Shaping a minibinder for a tick thioesterase domain protein

How does a small helical protein cover a surface that mixes oily side chains with charges and exposed loop backbone? Burying hydrocarbon is favorable, but a polar group stripped of water needs a new partner. That is the problem at this site on a thioesterase domain-containing protein from Ixodidae, the hard ticks.

Target sequence: MFLVLPQVKLVSCEQEVAHFEMLVEKPHCNLSGTLHGGMAATLVDFYTCVLLSTAYDRRVLFASTELKTRFLGPAKMGDTILMETLIIHAGRTLACAEMDILDKATKKILVQGTHTAFIVPDEGK

Starting 64-residue binder: SYRIFLNLFLRYIYDLFKKFGNEGLLKAIEAANEAIEEVKKKGLTDEEEIKKVFEKKFEEALKQ

Co-folded model of the target and the binder:
């Protein structure tokens, strides 16, 4: 569902680290009123790519080879989550990043995510 | 699917980051949020219409 993408706030950005935050709202949730696991995986996918792209001096596209999410606890409707995102490796052919999703109020880790992707090659080379 | 919008976002992030450095990422996020608000306000569901809203907001951010 295309309109599921939430409004995300950039909290801080350093060279290889970016912190985002997001209010968990009804469209992001399953029927039990907690952040849908698929939504959490989408946040990991999308925002690790966002950060990884800043490490390159050209436009890049990514082809994911691995996206892992470990669900450690629920984020409830009305909670604010922190998305602490880190570049692990930004290479010529492979890129890897991690994201921890935390409850902002309690600082508990709710999701541990990793994303490994190929850098899509330039066709003219 | 959201992959098309990721690729659109990544395209403009490069241009914004090249022009504004780290503030380019902030500008990209803010432009995307404005686009999301306009999509919600207008009740848009057509993928091409939504894409044009995002493109407009990103182009406006580049002009600053």
């Amino acid at each position: 569902m295309f309109l599921v993408l939430p409004q995300v706030k950039l909290v801080s950005c350093e060279q290889e680290v970016a912190h985002f935050e997001m209010l968990v709202e009804k469209p992001h949730c399953n029927l039990s009123g907690t952040l849908h696991g698929g939504m959490a995986a989408t946040l990991v996918d999308f925002y690790t790519c966002v950060l990884l792209s800043t490490a390159y001096d050209r436009r890049v596209l990514f082809a994911s080879t691995e996206l892992k999410t470990r669900f450690l606890g629920p984020a409830k409707m009305g909670d604010t989550i922190l998305m602490e995102t880190l570049i692990i490796h930004a290479g010529r052919t492979l890129a890897c990043a991690e994201m921890d999703i935390l409850d902002k109020a309690t600082k508990k880790i709710l999701v541990q995510g990793t994303h490994t992707a190929f850098i899509v090659p330039d066709e003219g080379k | 699917s959201y992959r098309i919008f990721l690729n659109l976002f990544l395209r403009y992030i490069y241009d914004l980051f090249k022009k504004f450095g780290n503030e380019g990422l902030l500008k990209a996020i803010e432009a995307a949020n404005e686009a999301i608000e306009e999509v919600k306000k207008k009740g848009l569901t057509d993928e091409e219409e939504i894409k044009k809203v995002f493109e407009k907001k990103f182009e406006e951010a580049l002009k600053q």

All structures and binding changes here come from a model's predictions, not from measurement. Each step makes two swaps in the reference, the best design so far. Target residues are marked as such; all others are the binder's.

Step 1 is Tyr2Gln/Arg11Glu. In the first helix, Tyr2 touches target Thr42 and hydrogen-bonds to target Asp45, while Arg11 lies against target Arg59. Does the variant hold on any differently?

Prediction: Yes, it loses some hold, so the reference stays. Glu11 still meets target Arg59, but Gln2 only grazes the surface. Losing the ring's packing and hydrogen bond may be the cost.

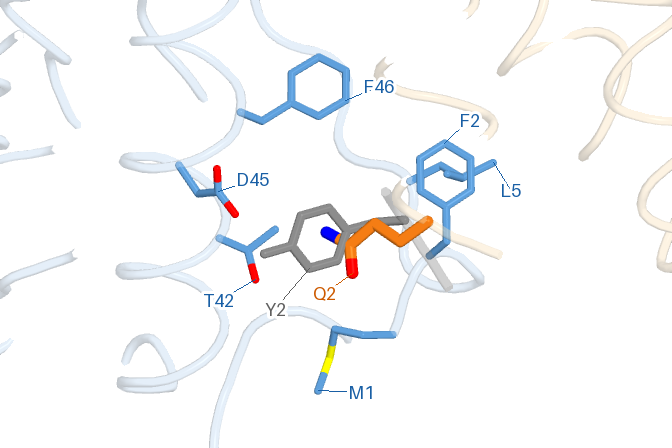
Tyr2Gln near target Thr42 and Asp45, with the old side chain gray, the new orange and target residues blue. Dashes in these pictures mark polar contacts in a single prediction; the text follows the consensus of the predictions, so the two can differ.

Step 2 is Ile13Trp/Leu26Ile. Ile13 rests on target Val50, and Leu26, in the second helix, on target Leu10. Gain, loss, or wash?

Prediction: Loss. Trp13 hydrogen-bonds to target Ser53 and takes over Phe17's contact with target Thr54, while Ile26 hardly reaches its partner. The new bond apparently cannot repay the disturbed packing.

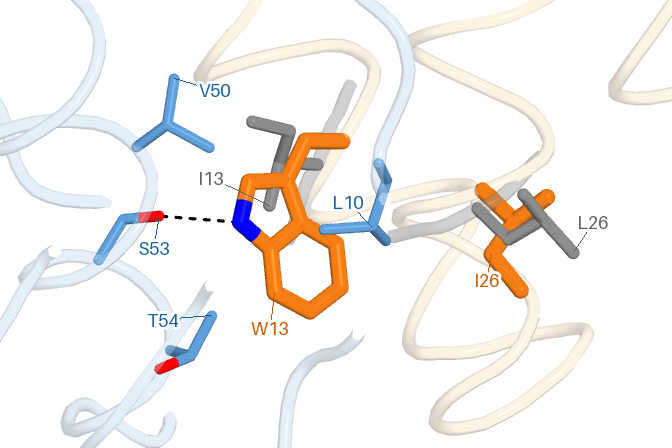
Ile13Trp/Leu26Ile beside target Leu10, Val50, Ser53 and Thr54.

Step 3 is Phe9His/Asn33Phe. Phe9 covers target Phe46 and Val50; Asn33 hydrogen-bonds to a target loop at Gln7 and the Val8 backbone. Is binding tightened or loosened?

Prediction: Greatly loosened. The model cannot place the binder reliably, so contacts offer no explanation, though a phenylalanine side chain cannot hydrogen-bond as asparagine does.

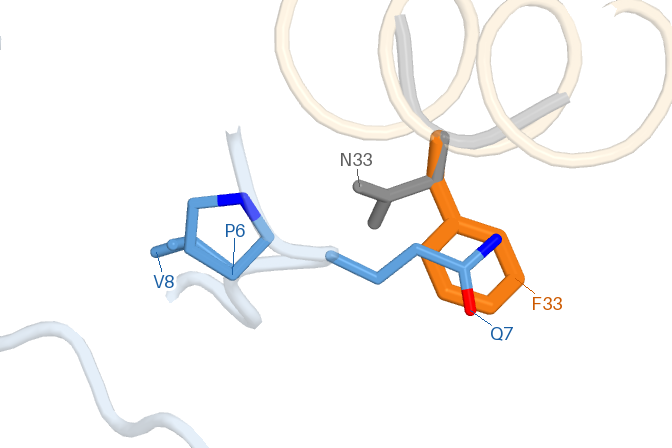
Asn33Phe, overlaid on the earlier pose, by target Gln7 and Val8.

Step 4 is Ile13Tyr/Ile36Thr. These isoleucines touch target Val50 and Gln7, respectively. Would the variant bind less well than the reference?

Prediction: No, about as well, and it is not adopted. Tyr13 spans target Phe46 and Val50, and Thr36 meets target Leu3. Tyr2, Leu6 and Phe9 shed some packing, perhaps cancelling any benefit.

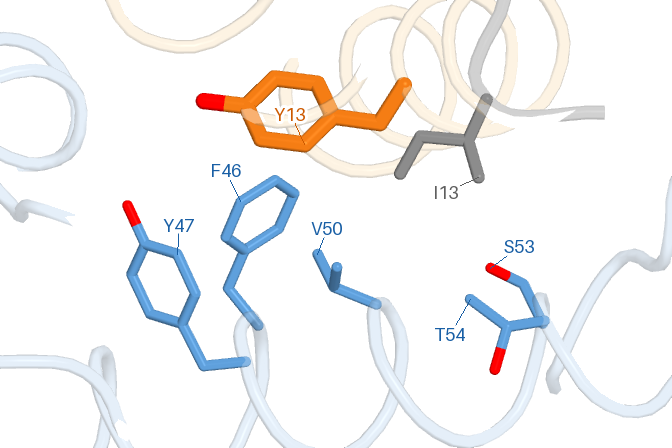
Ile13Tyr near target Phe46 and Val50.

Step 5 is Tyr14Ala/Phe54Tyr. Tyr14 lies along target Asp57, Arg58 and Arg59; Phe54, in the third helix, has no steady target partner. Does the grip change?

Prediction: Not really; the reference stands. Ala14 still touches target Arg59, and Tyr54 merely brushes the target. A new salt bridge from Arg11 to target Asp122 may offset the missing ring.

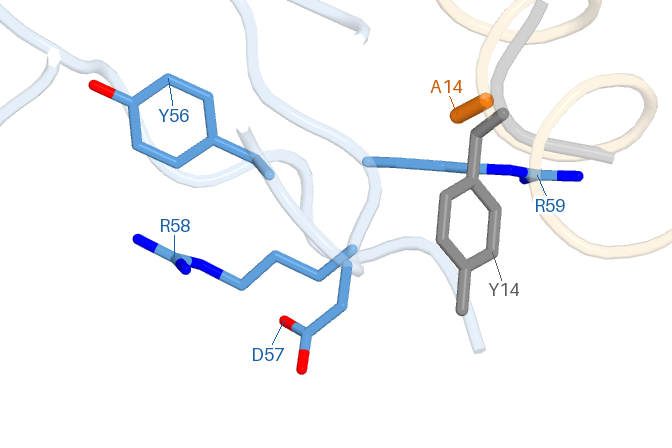
Tyr14Ala beside target Asp57, Arg58 and Arg59.

Step 6 is Asn33Phe/Ile36Leu. Both old residues sit against target Gln7, with Asn33 hydrogen-bonded to that loop. Gain, loss, or wash?

Prediction: A large loss. Leu36 finds target Leu3 and Pro6, but Phe33 only skims the loop. The hydrogen bonds from position 33 vanish, as does Glu37's to target Gln7, suggesting that bulk cannot replace polar pairing here.

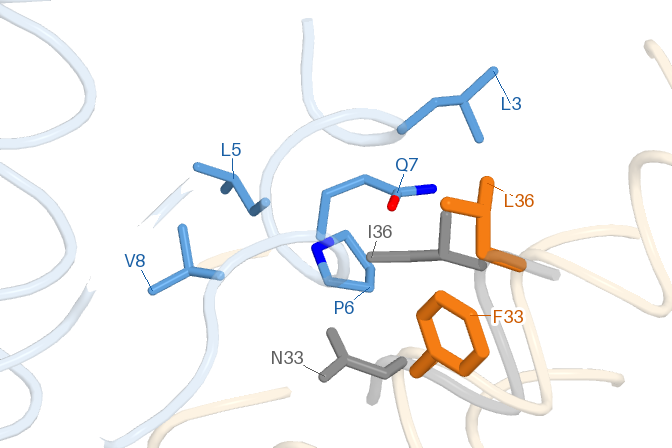
Asn33Phe/Ile36Leu near target Leu3, Pro6 and Gln7.

Step 7 is Tyr2Met/Ala32Gln. Tyr2 contacts target Thr42 and Asp45, while Ala32 makes no lasting contact. Is binding tightened or loosened?

Prediction: Tightened, by the look of it, and this becomes the reference. Met2 settles against target Leu5 and Thr42, and Gln32 hydrogen-bonds to target Tyr47. Either the flexible oily chain or the amide's longer reach could be responsible.

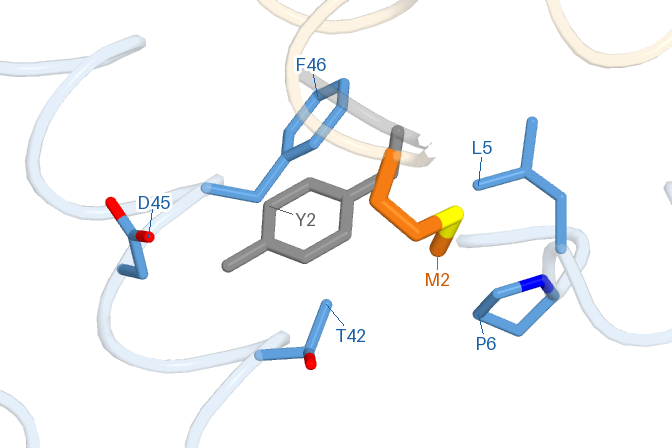
Tyr2Met near target Leu5, Thr42 and Asp45.

Step 8 is Phe9Val/Glu23Lys. Phe9 leans on the target helix bearing Phe46 and Val50; Glu23 has no steady target partner. Would this variant bind less well?

Prediction: No, better, and both swaps carry forward. Val9 keeps target Phe46, and Lys23 stays unengaged. Met2 loses contacts, but Leu6, Leu10 and Ile13 gain some, so a smaller residue 9 may let its neighbors settle in.

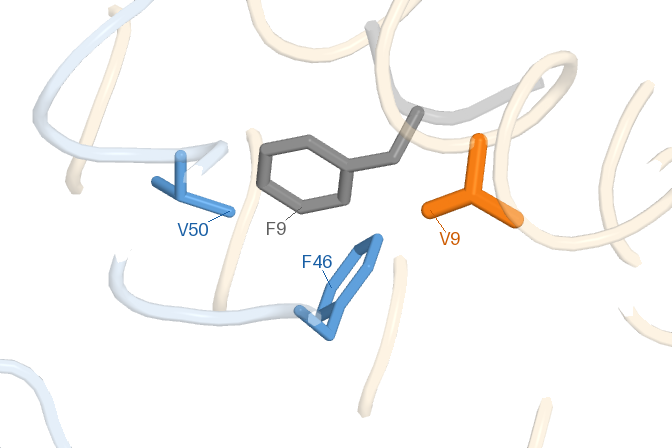
Phe9Val beside target Phe46 and Val50.

Step 9 is Ser1Tyr/Ile29Met. Ser1, at the chain's tip, makes no lasting contact, and Ile29 touches target Val8. Does the binder hold on any differently?

Prediction: Yes, it holds less well. Tyr1 grazes target Met1, Met29 shifts to target Phe20 and Tyr47, and Ile36 leaves target Pro6. These contacts do not reveal which swap hurts.

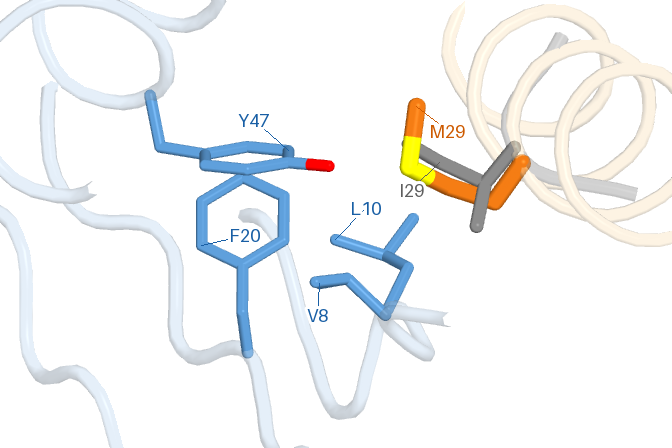
Ile29Met among target Val8, Phe20 and Tyr47.

Step 10 is Leu10Gly/Phe17Met. The binder's Leu10 nestles among target Cys49, Val50 and Phe62, and Phe17 meets target Thr54. Gain, loss, or wash?

Prediction: A large loss. Met17 keeps its partner, but Gly10 has no side chain to fill the hydrophobic patch. Glycine also tends to weaken helices, making it the likelier cause.

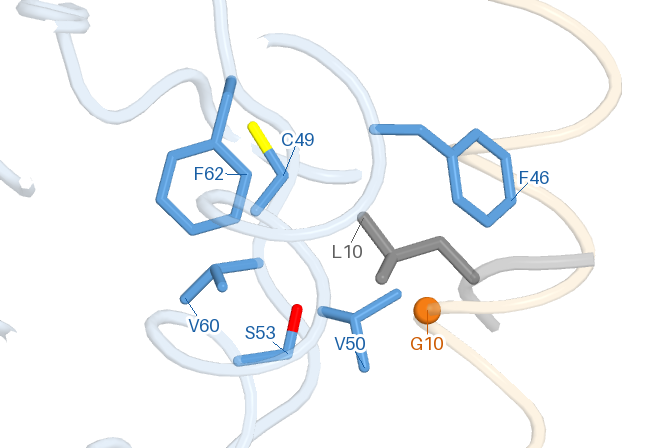
Leu10Gly facing target Cys49, Val50 and Phe62.

Step 11 is Asp15Gln/Val39Met. Asp15 forms a salt bridge with target Arg59; Val39 has no steady target contact. Is binding tightened or loosened?

Prediction: Much loosened. Met39 reaches target Phe2 and Leu3, but neutral Gln15 lets go of the arginine. The charge pair probably matters more than the added packing.

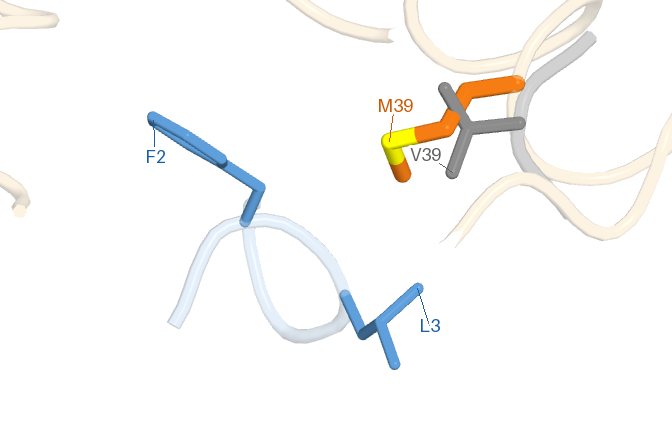
Val39Met near target Phe2 and Leu3.

Step 12 is Met2Ile/Phe5Tyr. Met2 now just brushes target Phe2, against which Phe5 rests. Would the variant bind less well than the reference?

Prediction: Yes, far less well. Ile2 meets target Leu5, while Tyr5 abandons target Phe2, and Leu6, Ile13 and Tyr14 each lose a contact. Branching at position 2 or the added hydroxyl may shift how this helix sits.

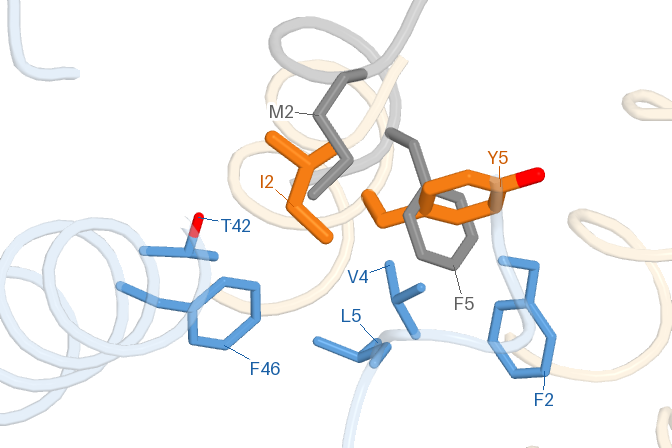
Met2Ile/Phe5Tyr near target Phe2, Leu5 and Phe46.

Step 13 is Leu6Thr/Asn33Asp. Leu6 touches target Leu5 and Phe46, and Asn33 bonds to target Gln7 and Val8. Does the hold change?

Prediction: Yes, it weakens sharply, and no dependable bound arrangement emerges. Threonine offers less oily surface, and aspartate lacks asparagine's side-chain hydrogen-bond donor; either could matter.

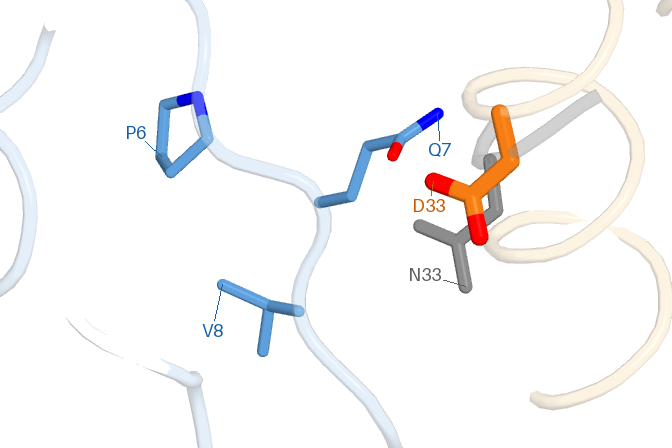
Asn33Asp by target Pro6, Gln7 and Val8.

Step 14 is Phe17Leu/Ile36Asp. Phe17 contacts target Thr54, while Ile36 lies across target Leu5, Pro6 and Gln7. Gain, loss, or wash?

Prediction: A large loss. Leu17 keeps its partner, Asp36 touches only target Val4, and Tyr14 loses hydrogen bonds to the target backbone. A charge is probably costly beside this largely nonpolar stretch.

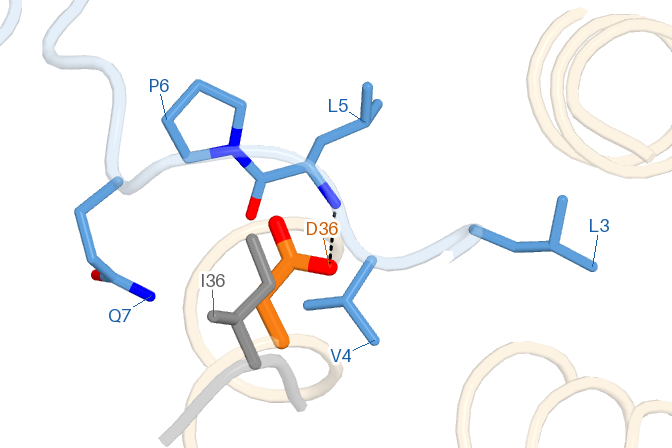
Ile36Asp near target Val4, Leu5 and Pro6.

Step 15 is Val9Ala/Ile36Val. Val9 sits on target Phe46, and Ile36 on target Leu5 through Gln7. Is binding tightened or loosened?

Prediction: Loosened considerably. Ala9 retains its contact, but Val36 loses target Pro6, and Asn7 and Leu10 leave target Leu61 and Phe62, respectively. Trimming both side chains may leave the interface underfilled.

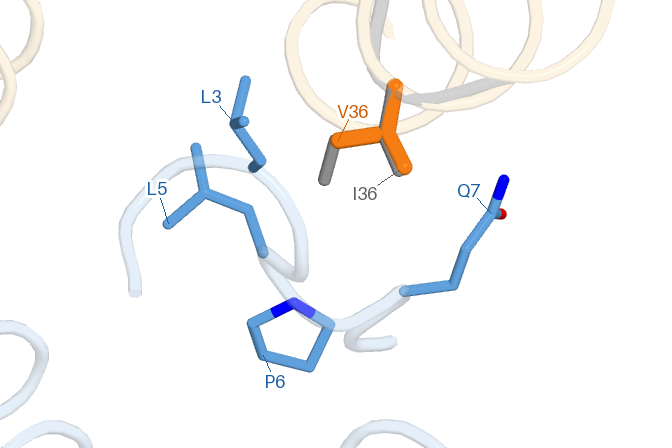
Ile36Val beside target Leu5, Pro6 and Gln7.

Step 16 is Arg11Lys/Ile29Phe. Arg11 sits near the like charge of target Arg59, and Ile29 touches target Val8. Would this variant bind less well?

Prediction: No, about as well, so the reference stays. Phe29 spreads over target Val8, Leu10, Phe20, Tyr47 and Val50, while Lys11 remains beside the positive charge. More contact need not mean better predicted binding.

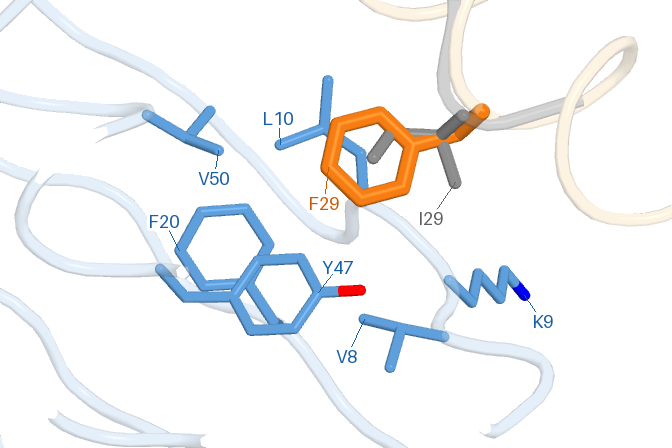
Ile29Phe among target Val8, Leu10, Phe20 and Tyr47.

Step 17 is Phe17Arg/Ile29Met. Phe17 rests on target Thr54, and Ile29 on target Val8. Does the binder hold on any differently?

Prediction: Yes, it holds better and becomes the reference. Arg17 hydrogen-bonds to the backbone of target Ser53, Thr54 and Tyr56, and Met29 touches target Leu10. Arginine suits the free carbonyls at a helix end and seems the likelier contributor, since Met29 also appears in the setback of step 9.

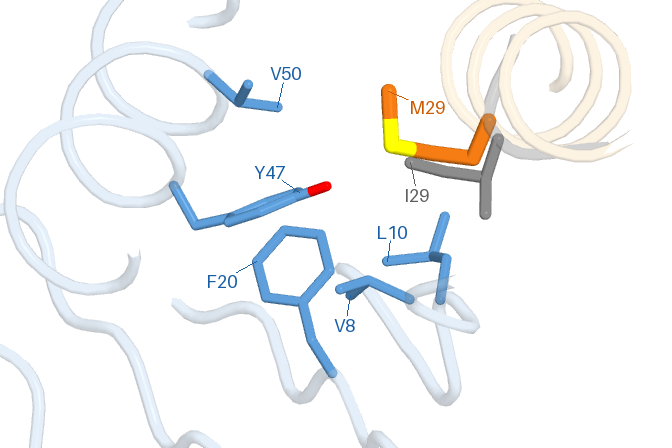
Ile29Met near target Val8, Leu10 and Phe20.

Step 18 is Arg17Leu/Asn33Glu. Both old residues bond to target backbone, Arg17 around target Thr54 and Asn33 at target Val8. Gain, loss, or wash?

Prediction: A large loss. Leu17 still touches target Thr54, and Glu33 keeps a backbone hydrogen bond to target Gln7. Neither new side chain can donate to a carbonyl, which likely explains the drop.

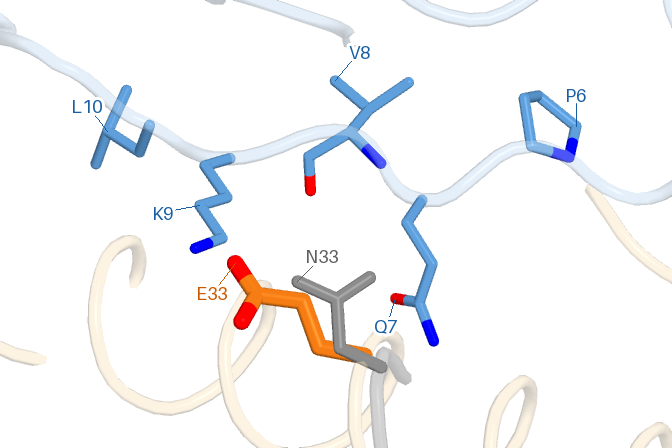
Asn33Glu by target Gln7, Val8 and Lys9.

Step 19 is Ser1Val/Arg17His. Ser1 has no steady partner, while Arg17 bonds to target Ser53, Thr54 and Tyr56. Is binding tightened or loosened?

Prediction: Greatly loosened. Val1 skims target Phe2, and His17 touches target Thr54 without the hydrogen bonds, probably for lack of reach. Arg11 also loses its salt bridge to target Asp122.

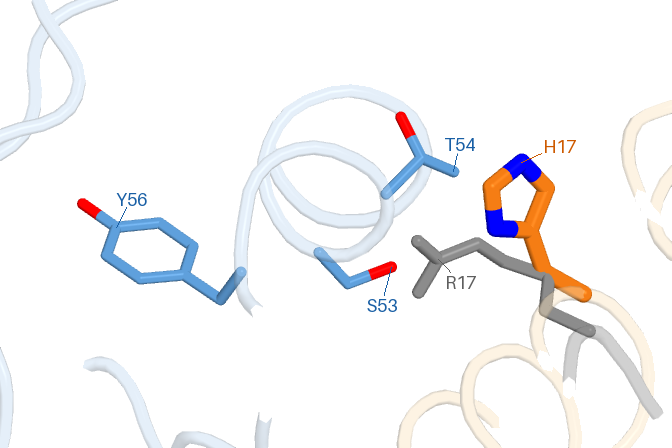
Arg17His beside target Ser53, Thr54 and Tyr56.

The best design comes from step 17, carries Tyr2Met/Phe9Val/Phe17Arg/Glu23Lys/Ile29Met/Ala32Gln, and is predicted to bind far better than the start, with a confidently modelled interface.

Final sequence: SMRIFLNLVLRYIYDLRKKFGNKGLLKAMEAQNEAIEEVKKKGLTDEEEIKKVFEKKFEEALKQ

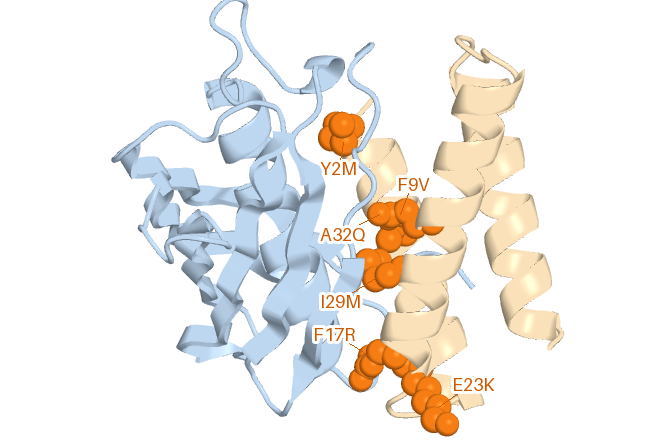
The final complex, with the target pale blue, the binder pale orange and changed side chains as orange spheres.

What does this target want? Because swaps come in pairs, each position's role is an inference. The predictions favor an aliphatic core of Met2, Leu6, Val9, Leu10 and Ile13 over target Phe46, Cys49, Val50 and Phe62. Alongside it, Leu25, Leu26 and Met29 cover target Leu10, and Ile36 lies on target Leu5 and Gln7.

Around that core, they favor well-matched polar groups: Arg17 and Asn33 donating hydrogen bonds to target backbone, Gln32 reaching target Tyr47, and Arg3, Arg11 and Asp15 pairing with target Asp45, Asp122 and Arg59, respectively. Positions 14 and 29 look more forgiving. The predictions argue against replacing Asn33 or Arg17, neutralizing Asp15, hollowing the core with glycine or alanine, or putting a negative charge at position 36.